# Fitting a minibinder to a Streptomyces bacteriocin

How do you grip a patch of protein where greasy and charged side chains alternate? Our target, a lactococcin 972 family bacteriocin from Streptomyces, presents a strand on which isoleucine, tyrosine and methionine sit among arginines and an aspartate. A partner has to cover the nonpolar groups while compensating any polar ones it takes away from water.

The target sequence: MAKVAVTASVLLAGMAVATPAQAASGVTRGHIGCFNYSYGDGISTTTVYFHNICKHTATINIWWKDGRIDYMRAATVKANGKGHLKHTGSIKSIYG

The starting binder, 91 residues long: GKSVELTDEQIKVLQKFVKKLIKKVGKSISDKKLRAILRAMRDEIKRIIRRLKLKISVSDLIDVLVIIFRQLNDDDGGANVKPRFRVNLAN

Co-folded model of the target and the binder:
């Protein structure tokens, strides 16, 4: 659990470290289920990069938002596979 | 807040509409021009809302259609899960 801190905050620590690493780098990183993921501060579009670190196929679900519309794309990724999904809007939530 | 989630069947119909639109206007059209075309098709948009029994405004459906337009033209991976849409109702 605390080691996720390397991603969220590590510099980012997620834990109230005075340095808001996302603001400094402009990149959000995280982990959910089988996936490590990252995305930057897009102005009009956001691309999410992801890596399935499990030894089996898994699916990552990414929700973007734009105004009042939330919309989802997903990717099914083979073991140890990588990929990305891009869409207009900002990231609302990610789960896998 | 309240939201309306579109059904798979509703999304399939909208995707078919957008596929026909892509053939007519081309996939390179700007969002500004695409929205203008959809606003000019207001009567057809209203008919779609009625036929699909959508509980959303013309403006919200136009926003959804622009998103579908881009989804159909910007495929970048092996996504196999059907897309989902939620329209958040304002109050």
């Amino acid at each position: 659990m605390a080691k996720v801190a390397v991603t969220a905050s590590v510099l980012l620590a997620g834990m109230a470290v005075a340095t808001p690493a996302q603001a400094a780098s402009g990149v959000t990183r995280g982990h959910i289920g089988c996936f490590n993921y990252s995305y930057g501060d897009g102005i009009s579009t956001t691309t999410v990069y992801f890596h399935n670190i499990c030894k089996h196929t898994a699916t990552i679900n990414i929700w973007w938002k734009d105004g009042r519309i939330d919309y989802m794309r997903a990717a099914t990724v083979k073991a140890n596979g990588k990929g990305h999904l891009k869409h207009t809007g900002s990231i609302k939530s990610i789960y896998g | 807040g309240k939201s309306v989630e579109l059904t798979d069947e509703q999304i399939k119909v909208l995707q078919k509409f957008v596929k026909k639109l892509i053939k007519k206007v081309g996939k390179s059209i700007s969002d500004k021009k695409l929205r203008a075309i959809l606003r000019a098709m207001r009567d057809e948009i209203k008919r779609i809302i009625r036929r699909l029994k959508l509980k959303i405004s013309v403006s919200d459906l136009i926003d959804v259609l622009v998103i579908i337009f881009r989804q159909l033209n910007d495929d970048d991976g092996g996504a196999n899960v059907k897309p989902r849409f939620r329209v958040n109702l304002a109050n």

Every structure here is computed, and so is every verdict on whether binding goes up, down or nowhere; nothing is measured. The binder meets the target with its third helix, its second strand and the loop between them. Each candidate makes swaps in the template, the best binder so far, and is compared with it.

1. The binder's N88, on the second strand, pairs backbones with target R68, while its side chain hydrogen-bonds to that same backbone and to target D70. Would swapping N to S at position 88 make predicted binding worse or better? Prediction: worse. Serine keeps the backbone pairing and rests against R68, but loses both side-chain bonds. It is probably too short to bridge the two partners as asparagine's amide does.

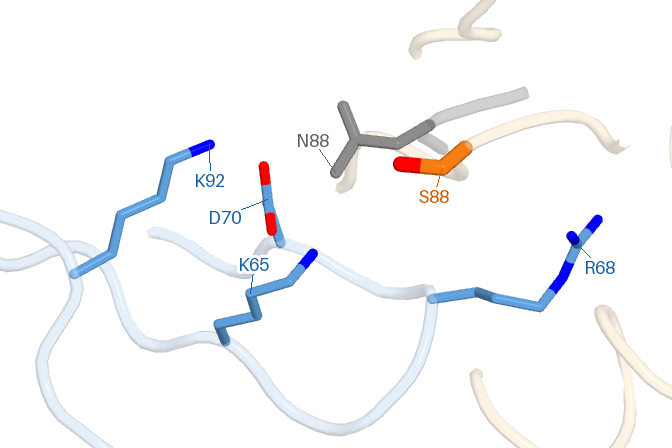
N to S at position 88, with the old side chain gray, the new one orange, and target K65, R68, D70 and K92 blue. Dashes in these pictures mark polar contacts in a single prediction; the description keeps to bonds found in a majority of the models.

2. In the binder's loop, V81 leans on target A74. Could V to I at position 81 give a tighter modelled hold? Prediction: no, the hold stays similar. Isoleucine only grazes A74, and binder Q71 shifts toward target Y71. The extra carbon apparently finds nothing useful to cover.

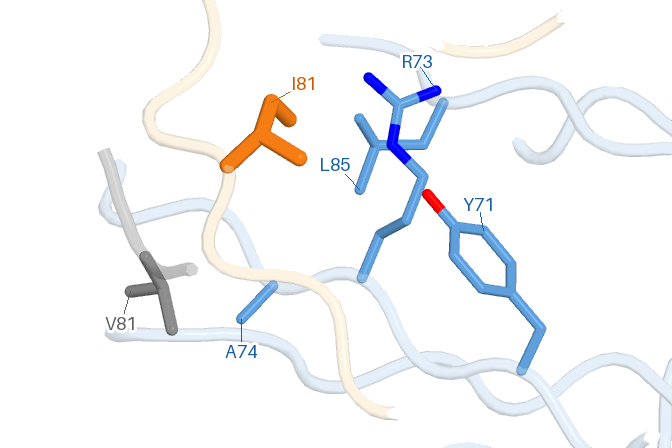
V to I at position 81, the old binder overlaid on the new pose, near target Y71, R73, A74 and L85.

3. Binder Q71, on the third helix, touches and hydrogen-bonds to target H87, while the loop's P83 brushes target M72. What happens to predicted affinity with Q to S at position 71 and P to M at position 83? Prediction: it holds steady. Both new residues lie against target R73, and S71 bonds through its backbone to R73 and H87. Binder D76 loses a bond to the backbone of target K86, so gains and losses may cancel.

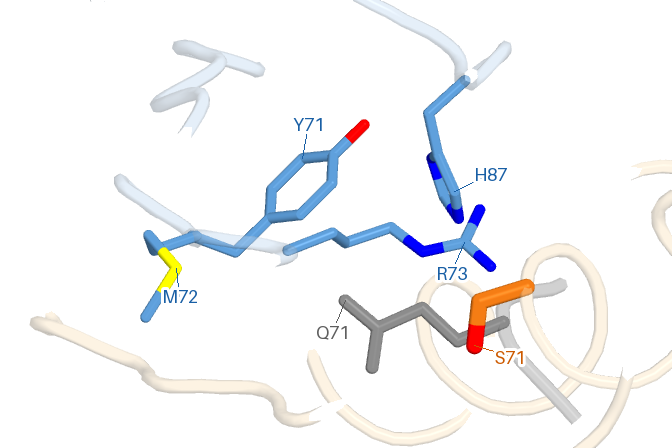
Q to S at position 71, with target Y71, M72, R73 and H87.

4. Binder Q71 still meets target H87, and A90, in the tail, hardly reaches target R68. In which direction do Q to D at position 71 and A to P at position 90 push predicted binding? Prediction: upward, and this becomes the template. D71 forms a salt bridge with target R73, which binder D76 gives up, and contacts and hydrogen-bonds to target Y71. P90 settles against R68. An acid beside an arginine and a stiffer tail are both plausible benefits, and we cannot divide the credit.

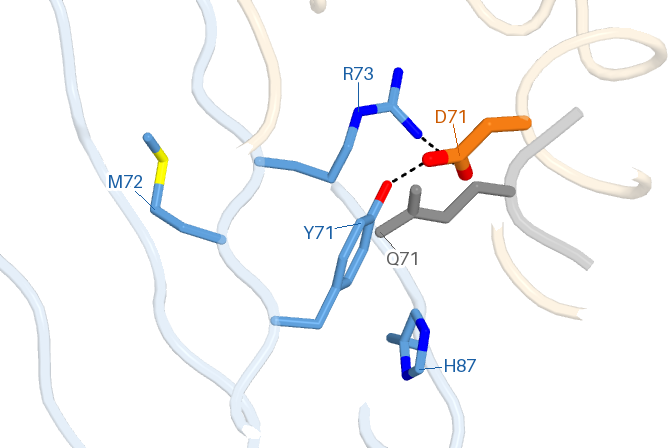
Q to D at position 71, with target Y71, M72, R73 and H87.

5. The binder's helical D63 rests on target I69, and its V81 on target A74. Do D to R at position 63 and V to Y at position 81 improve or worsen modelled binding? Prediction: neither; the pair looks neutral. Both old contacts survive, R63 adds a salt bridge to target D66, and Y81 hydrogen-bonds to target T76. Water competes for such polar partners, which may be why they bring no clear gain.

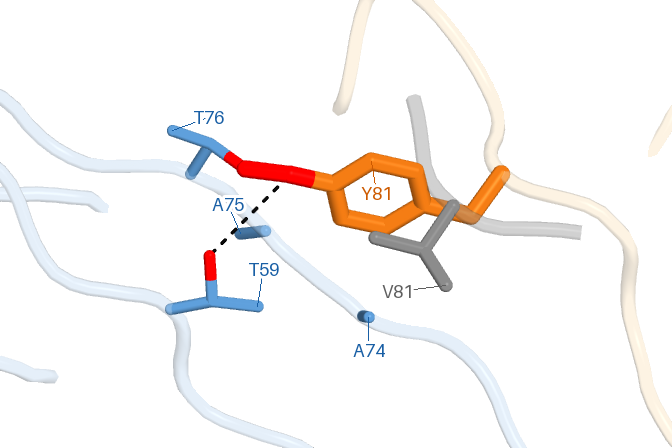
V to Y at position 81, with target T59, A74, A75 and T76.

6. The binder's loop residue N80 only skims target A74 and T76. Does N to A at position 80 damage predicted binding? Prediction: it doesn't; binding is stable. Alanine also skims A74, and binder D76 regains its bridge to target R73. The amide seems to contribute little in this template.

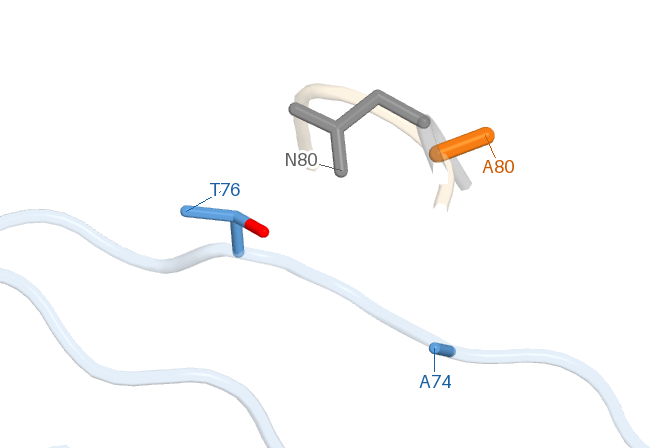
N to A at position 80, with target A74 and T76.

7. Binder P83 lightly touches target Y71 and M72, while R86, on the strand, lies against target W63 and pairs backbones with target D70. Would P to W at position 83 and R to I at position 86 make the modelled binder worse or better? Prediction: worse. I86 keeps both contacts and W83 reaches target R73, but binder V81 leaves target A74. Losing proline's rigidity or arginine's charge near D70 could be responsible.

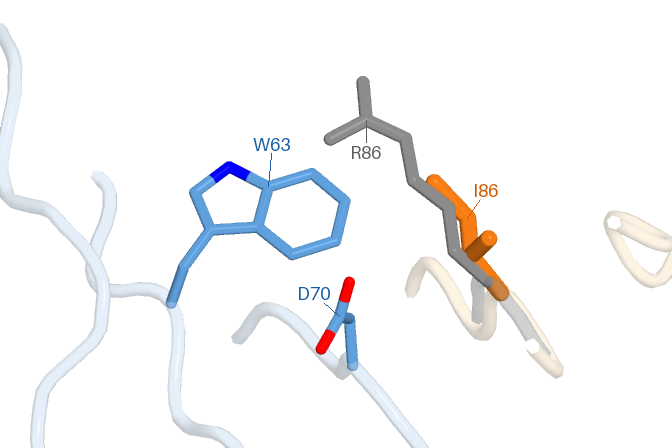
R to I at position 86, with target W63 and D70.

8. On the binder's strand, F85 sits against target Y71, and N88 links target R68 and D70. Could F to W at position 85 and N to R at position 88 tighten the predicted hold? Prediction: no, it loosens. W85 covers target I69 as well as Y71, but binder I67 loses Y71. R88 forms a salt bridge with D70 and trades the side-chain bond to R68's backbone for one to target G67's, while approaching the positive target K92. Crowding or repulsion may outweigh the additions.

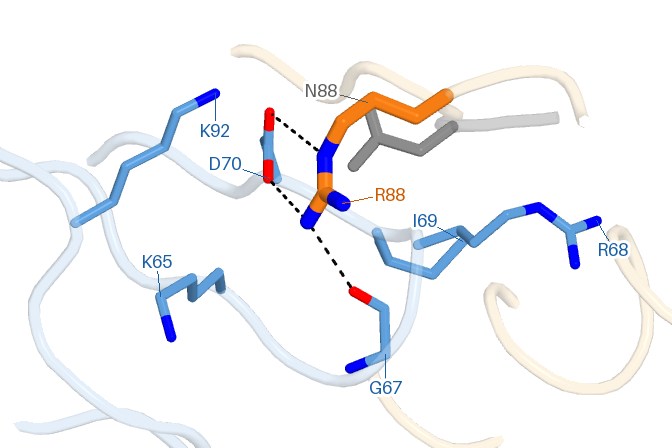
N to R at position 88, with target K65, G67, R68, I69, D70 and K92.

9. Binder F85 has target Y71 as its partner. How does predicted affinity respond to F to Y at position 85? Prediction: it rises, and this candidate is the new template, keeping D71 and P90. Y85 still lies against Y71. Binder D71 moves off that ring and against target H87, which binder I67 releases. Tyrosine's hydroxyl may suit a partly exposed spot, but it makes no new hydrogen bond to the target, and the contacts leave the gain unexplained.

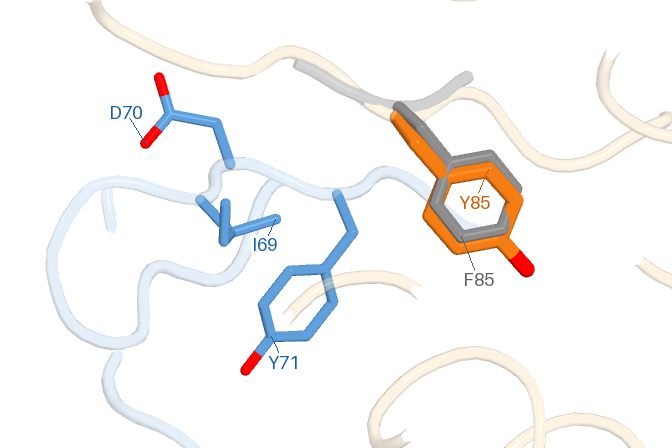
F to Y at position 85, with target I69, D70 and Y71.

10. Binder D31, on the second helix, has no lasting target contact, and the loop's G78 grazes target A74 and A75. Which way do D to K at position 31 and G to A at position 78 move predicted binding? Prediction: nowhere; it stays put. K31 forms a salt bridge with target D66, and A78 remains on the fringe. As in candidate 5, reaching D66 brings no evident reward.

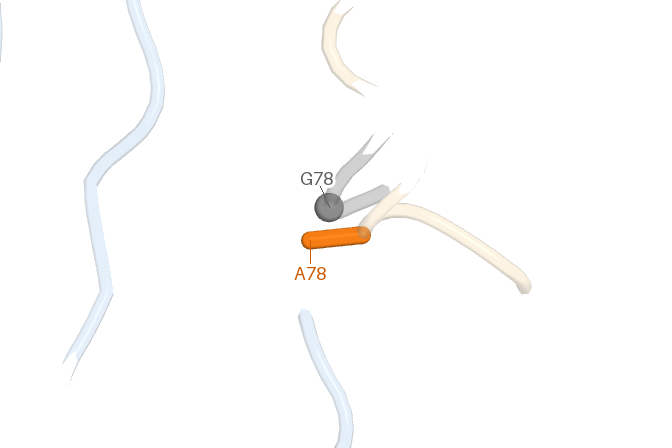
G to A at position 78, with no target residue near enough to draw.

11. In the current template, binder D76 again forms a salt bridge with target R73, and A79 brushes target R73, A74 and L85. Do D to G at position 76 and A to K at position 79 help or hurt modelled binding? Prediction: they hurt it. Glycine scarcely touches the target, and lysine finds no stable partner. The lost bridge is a likely cause, though a floppier loop or a positive charge near R73 could contribute.

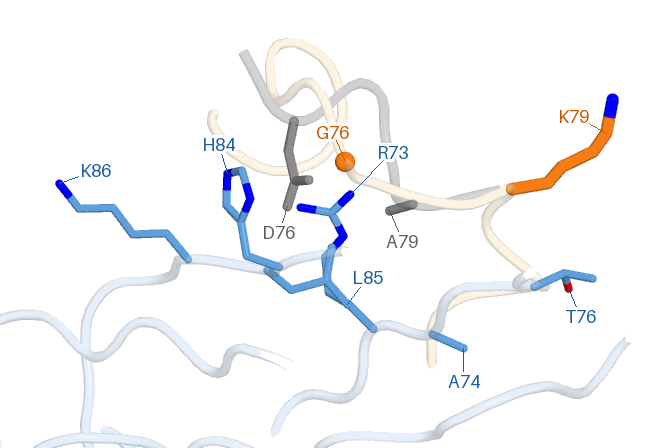
D to G at position 76 and A to K at position 79, with target R73, A74, T76, H84, L85 and K86.

12. Binder D31 has no steady partner, whereas R84, on the strand, lies against target W63 and M72 and pairs backbones with M72. Do D to K at position 31 and R to V at position 84 damage predicted binding? Prediction: they do, severely. K31 bridges to target D66 again, and V84 keeps all of arginine's partners. Since K31 was part of a neutral pair in candidate 10, suspicion falls on the valine.

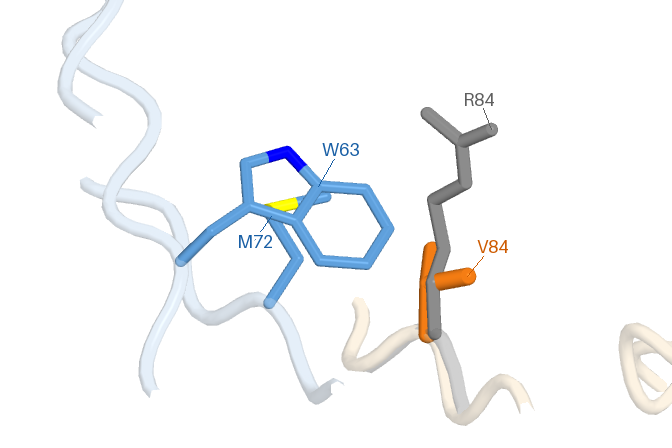
R to V at position 84, with target W63 and M72.

13. The binder's helical I67 touches target I69 and Y71, and N88 bonds to target R68 and D70. Would I to L at position 67 and N to D at position 88 leave predicted binding worse or better? Prediction: much worse. L67 misses Y71, and binder D71 loses its bridge to target R73. D88 gains a salt bridge with target K65, but places a negative charge beside D70, where asparagine could donate a hydrogen bond. Either swap could be costly.

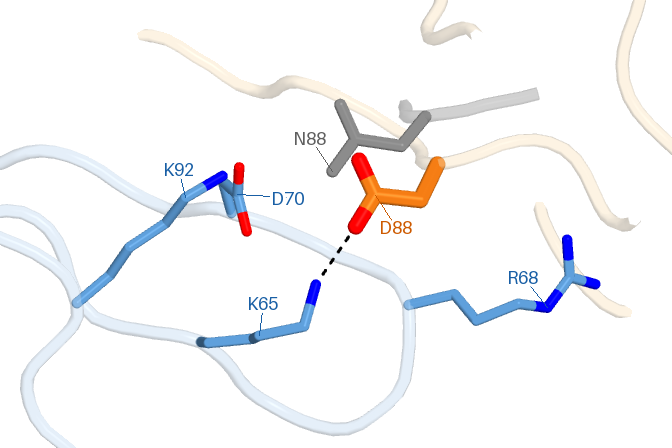
N to D at position 88, with target K65, R68, D70 and K92.

14. Back to binder R84, which lies against target W63 and M72. Could R to V at position 84, by itself, tighten the modelled hold? Prediction: no, the hold is far looser, so this swap suffices to account for candidate 12. Valine has the same partners, so their identity doesn't explain the drop. Arginine's long chain and flat, positive tip may cover a tryptophan ring in a way that stubby valine cannot.

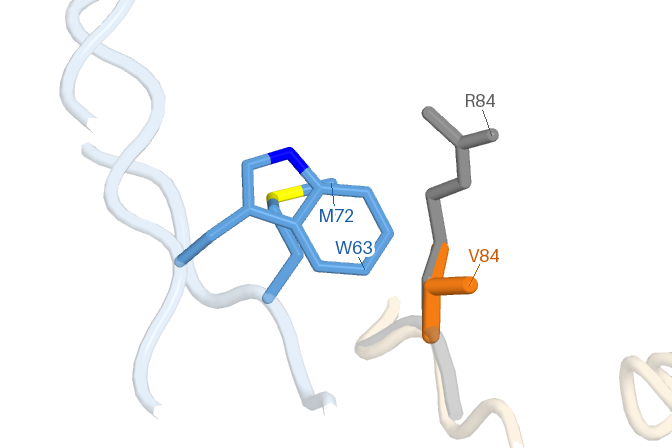
R to V at position 84, with target W63 and M72.

15. In this template, binder N80 makes a backbone hydrogen bond with target A74. What does T in place of N at position 80 do to predicted affinity? Prediction: it falls. The bond disappears, and threonine only grazes target R73, A74 and L85. Alanine was tolerated in an earlier template without this bond, so the trouble may be threonine's branch next to the backbone, which restricts the loop's shape.

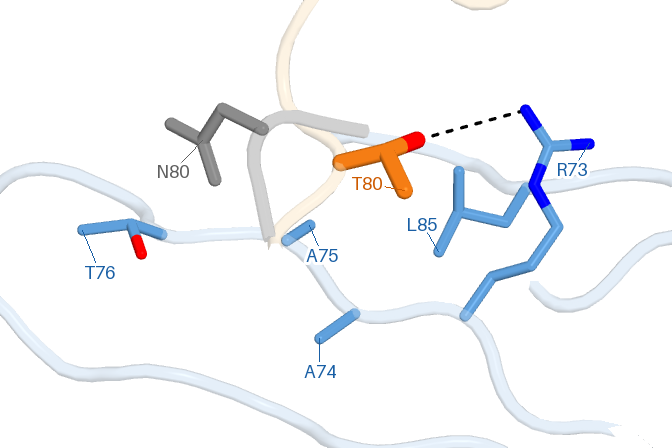
N to T at position 80, with target R73, A74, A75, T76 and L85.

16. Binder N88 bonds to target R68 and D70, and its neighbor L89 just brushes R68. In which direction do N to F at position 88 and L to Y at position 89 push predicted binding? Prediction: sharply downward. F88 keeps the backbone pairing but sets a nonpolar ring against D70, Y89 stays peripheral, and binder P90 loses R68. Covering an acid without bonding to it is a plausible cost, though the swaps are not separated.

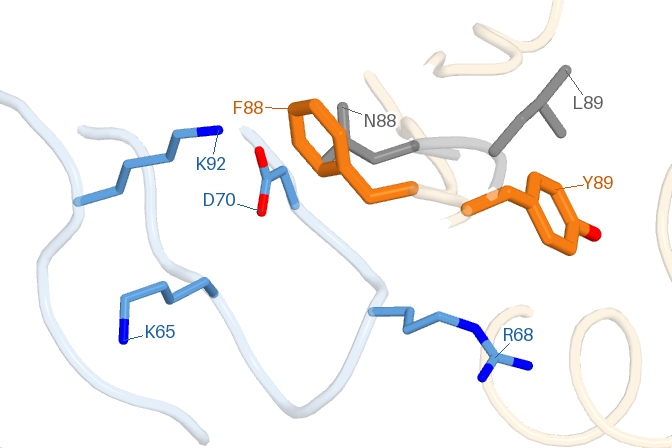
N to F at position 88 and L to Y at position 89, with target K65, R68, D70 and K92.

17. In the binder's loop, D76 bridges to target R73, and N80 pairs with the backbone of target A74. Do D to N at position 76 and N to T at position 80 improve or worsen modelled binding? Prediction: they worsen it greatly. N76 touches target L85 and offers R73 only a neutral hydrogen bond, while T80 again loses the backbone bond. The drop exceeds that from T80 alone, suggesting that the charge at 76 matters.

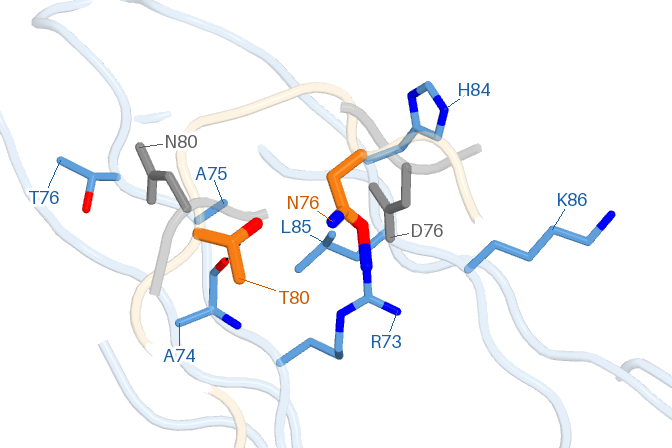
D to N at position 76 and N to T at position 80, with target R73, A74, A75, T76, H84, L85 and K86.

18. Binder I67 spans target I69 and Y71. Does I to L at position 67, alone, damage predicted binding? Prediction: it does, badly. Leucine keeps only I69, and binder D71 loses both its bridge to target R73 and its packing against target H87. Moving the branch by one carbon seems to change how the helix sits. This swap could account for candidate 13, leaving the effect of D88 unknown.

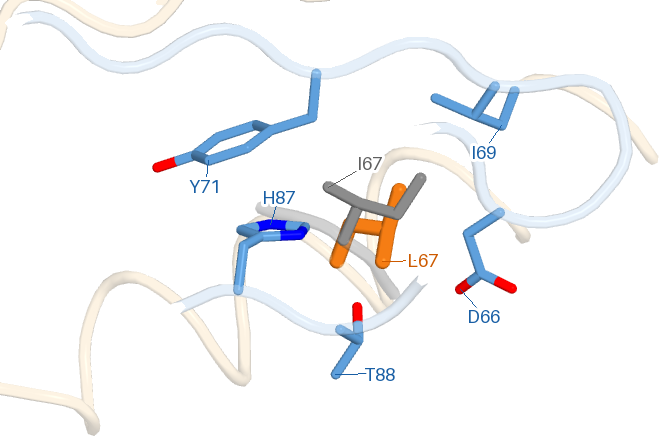
I to L at position 67, with target D66, I69, Y71, H87 and T88.

The best design is candidate 9, which carries Q to D at position 71, F to Y at position 85 and A to P at position 90. It is predicted to bind far better than the starting design, with a confidently modelled interface.

The final sequence: GKSVELTDEQIKVLQKFVKKLIKKVGKSISDKKLRAILRAMRDEIKRIIRRLKLKISVSDLIDVLVIIFRDLNDDDGGANVKPRYRVNLPN

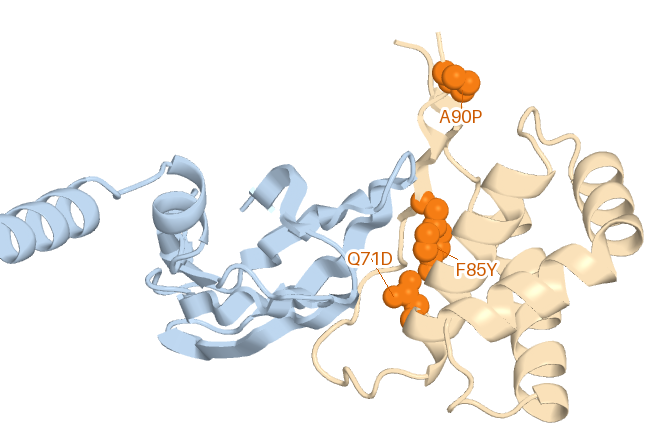
The final complex, with the target pale blue, the binder pale orange and the side chains that differ from the start as orange spheres.

What does this target want? The predictions favor a binder strand whose positions 84, 86 and 88 pair backbones with target M72, D70 and R68. Along it, they favor arginine at 84 against target W63, tyrosine at 85 against target Y71, and asparagine at 88 to bond to both R68's backbone and D70. On the helix, they favor isoleucine at 67 across target I69 and Y71, with binder D63, V64 and V87 also surrounding I69.

The target's arginines appear to want acids: binder D71 and D76 for R73, and D60 for R68, which P90 also touches. That evidence is less direct, since 71, 76 and 90 change only alongside other positions, and 60 never changes.

The predictions argue against valine at 84, leucine at 67, serine at 88 and threonine at 80, and probably against removing the charge at 76. They show no clear return from a bigger side chain at 81 or a salt bridge to target D66. At the center of this site, they favor a close match of shape and hydrogen bonding, where even a swap between isomers can be costly.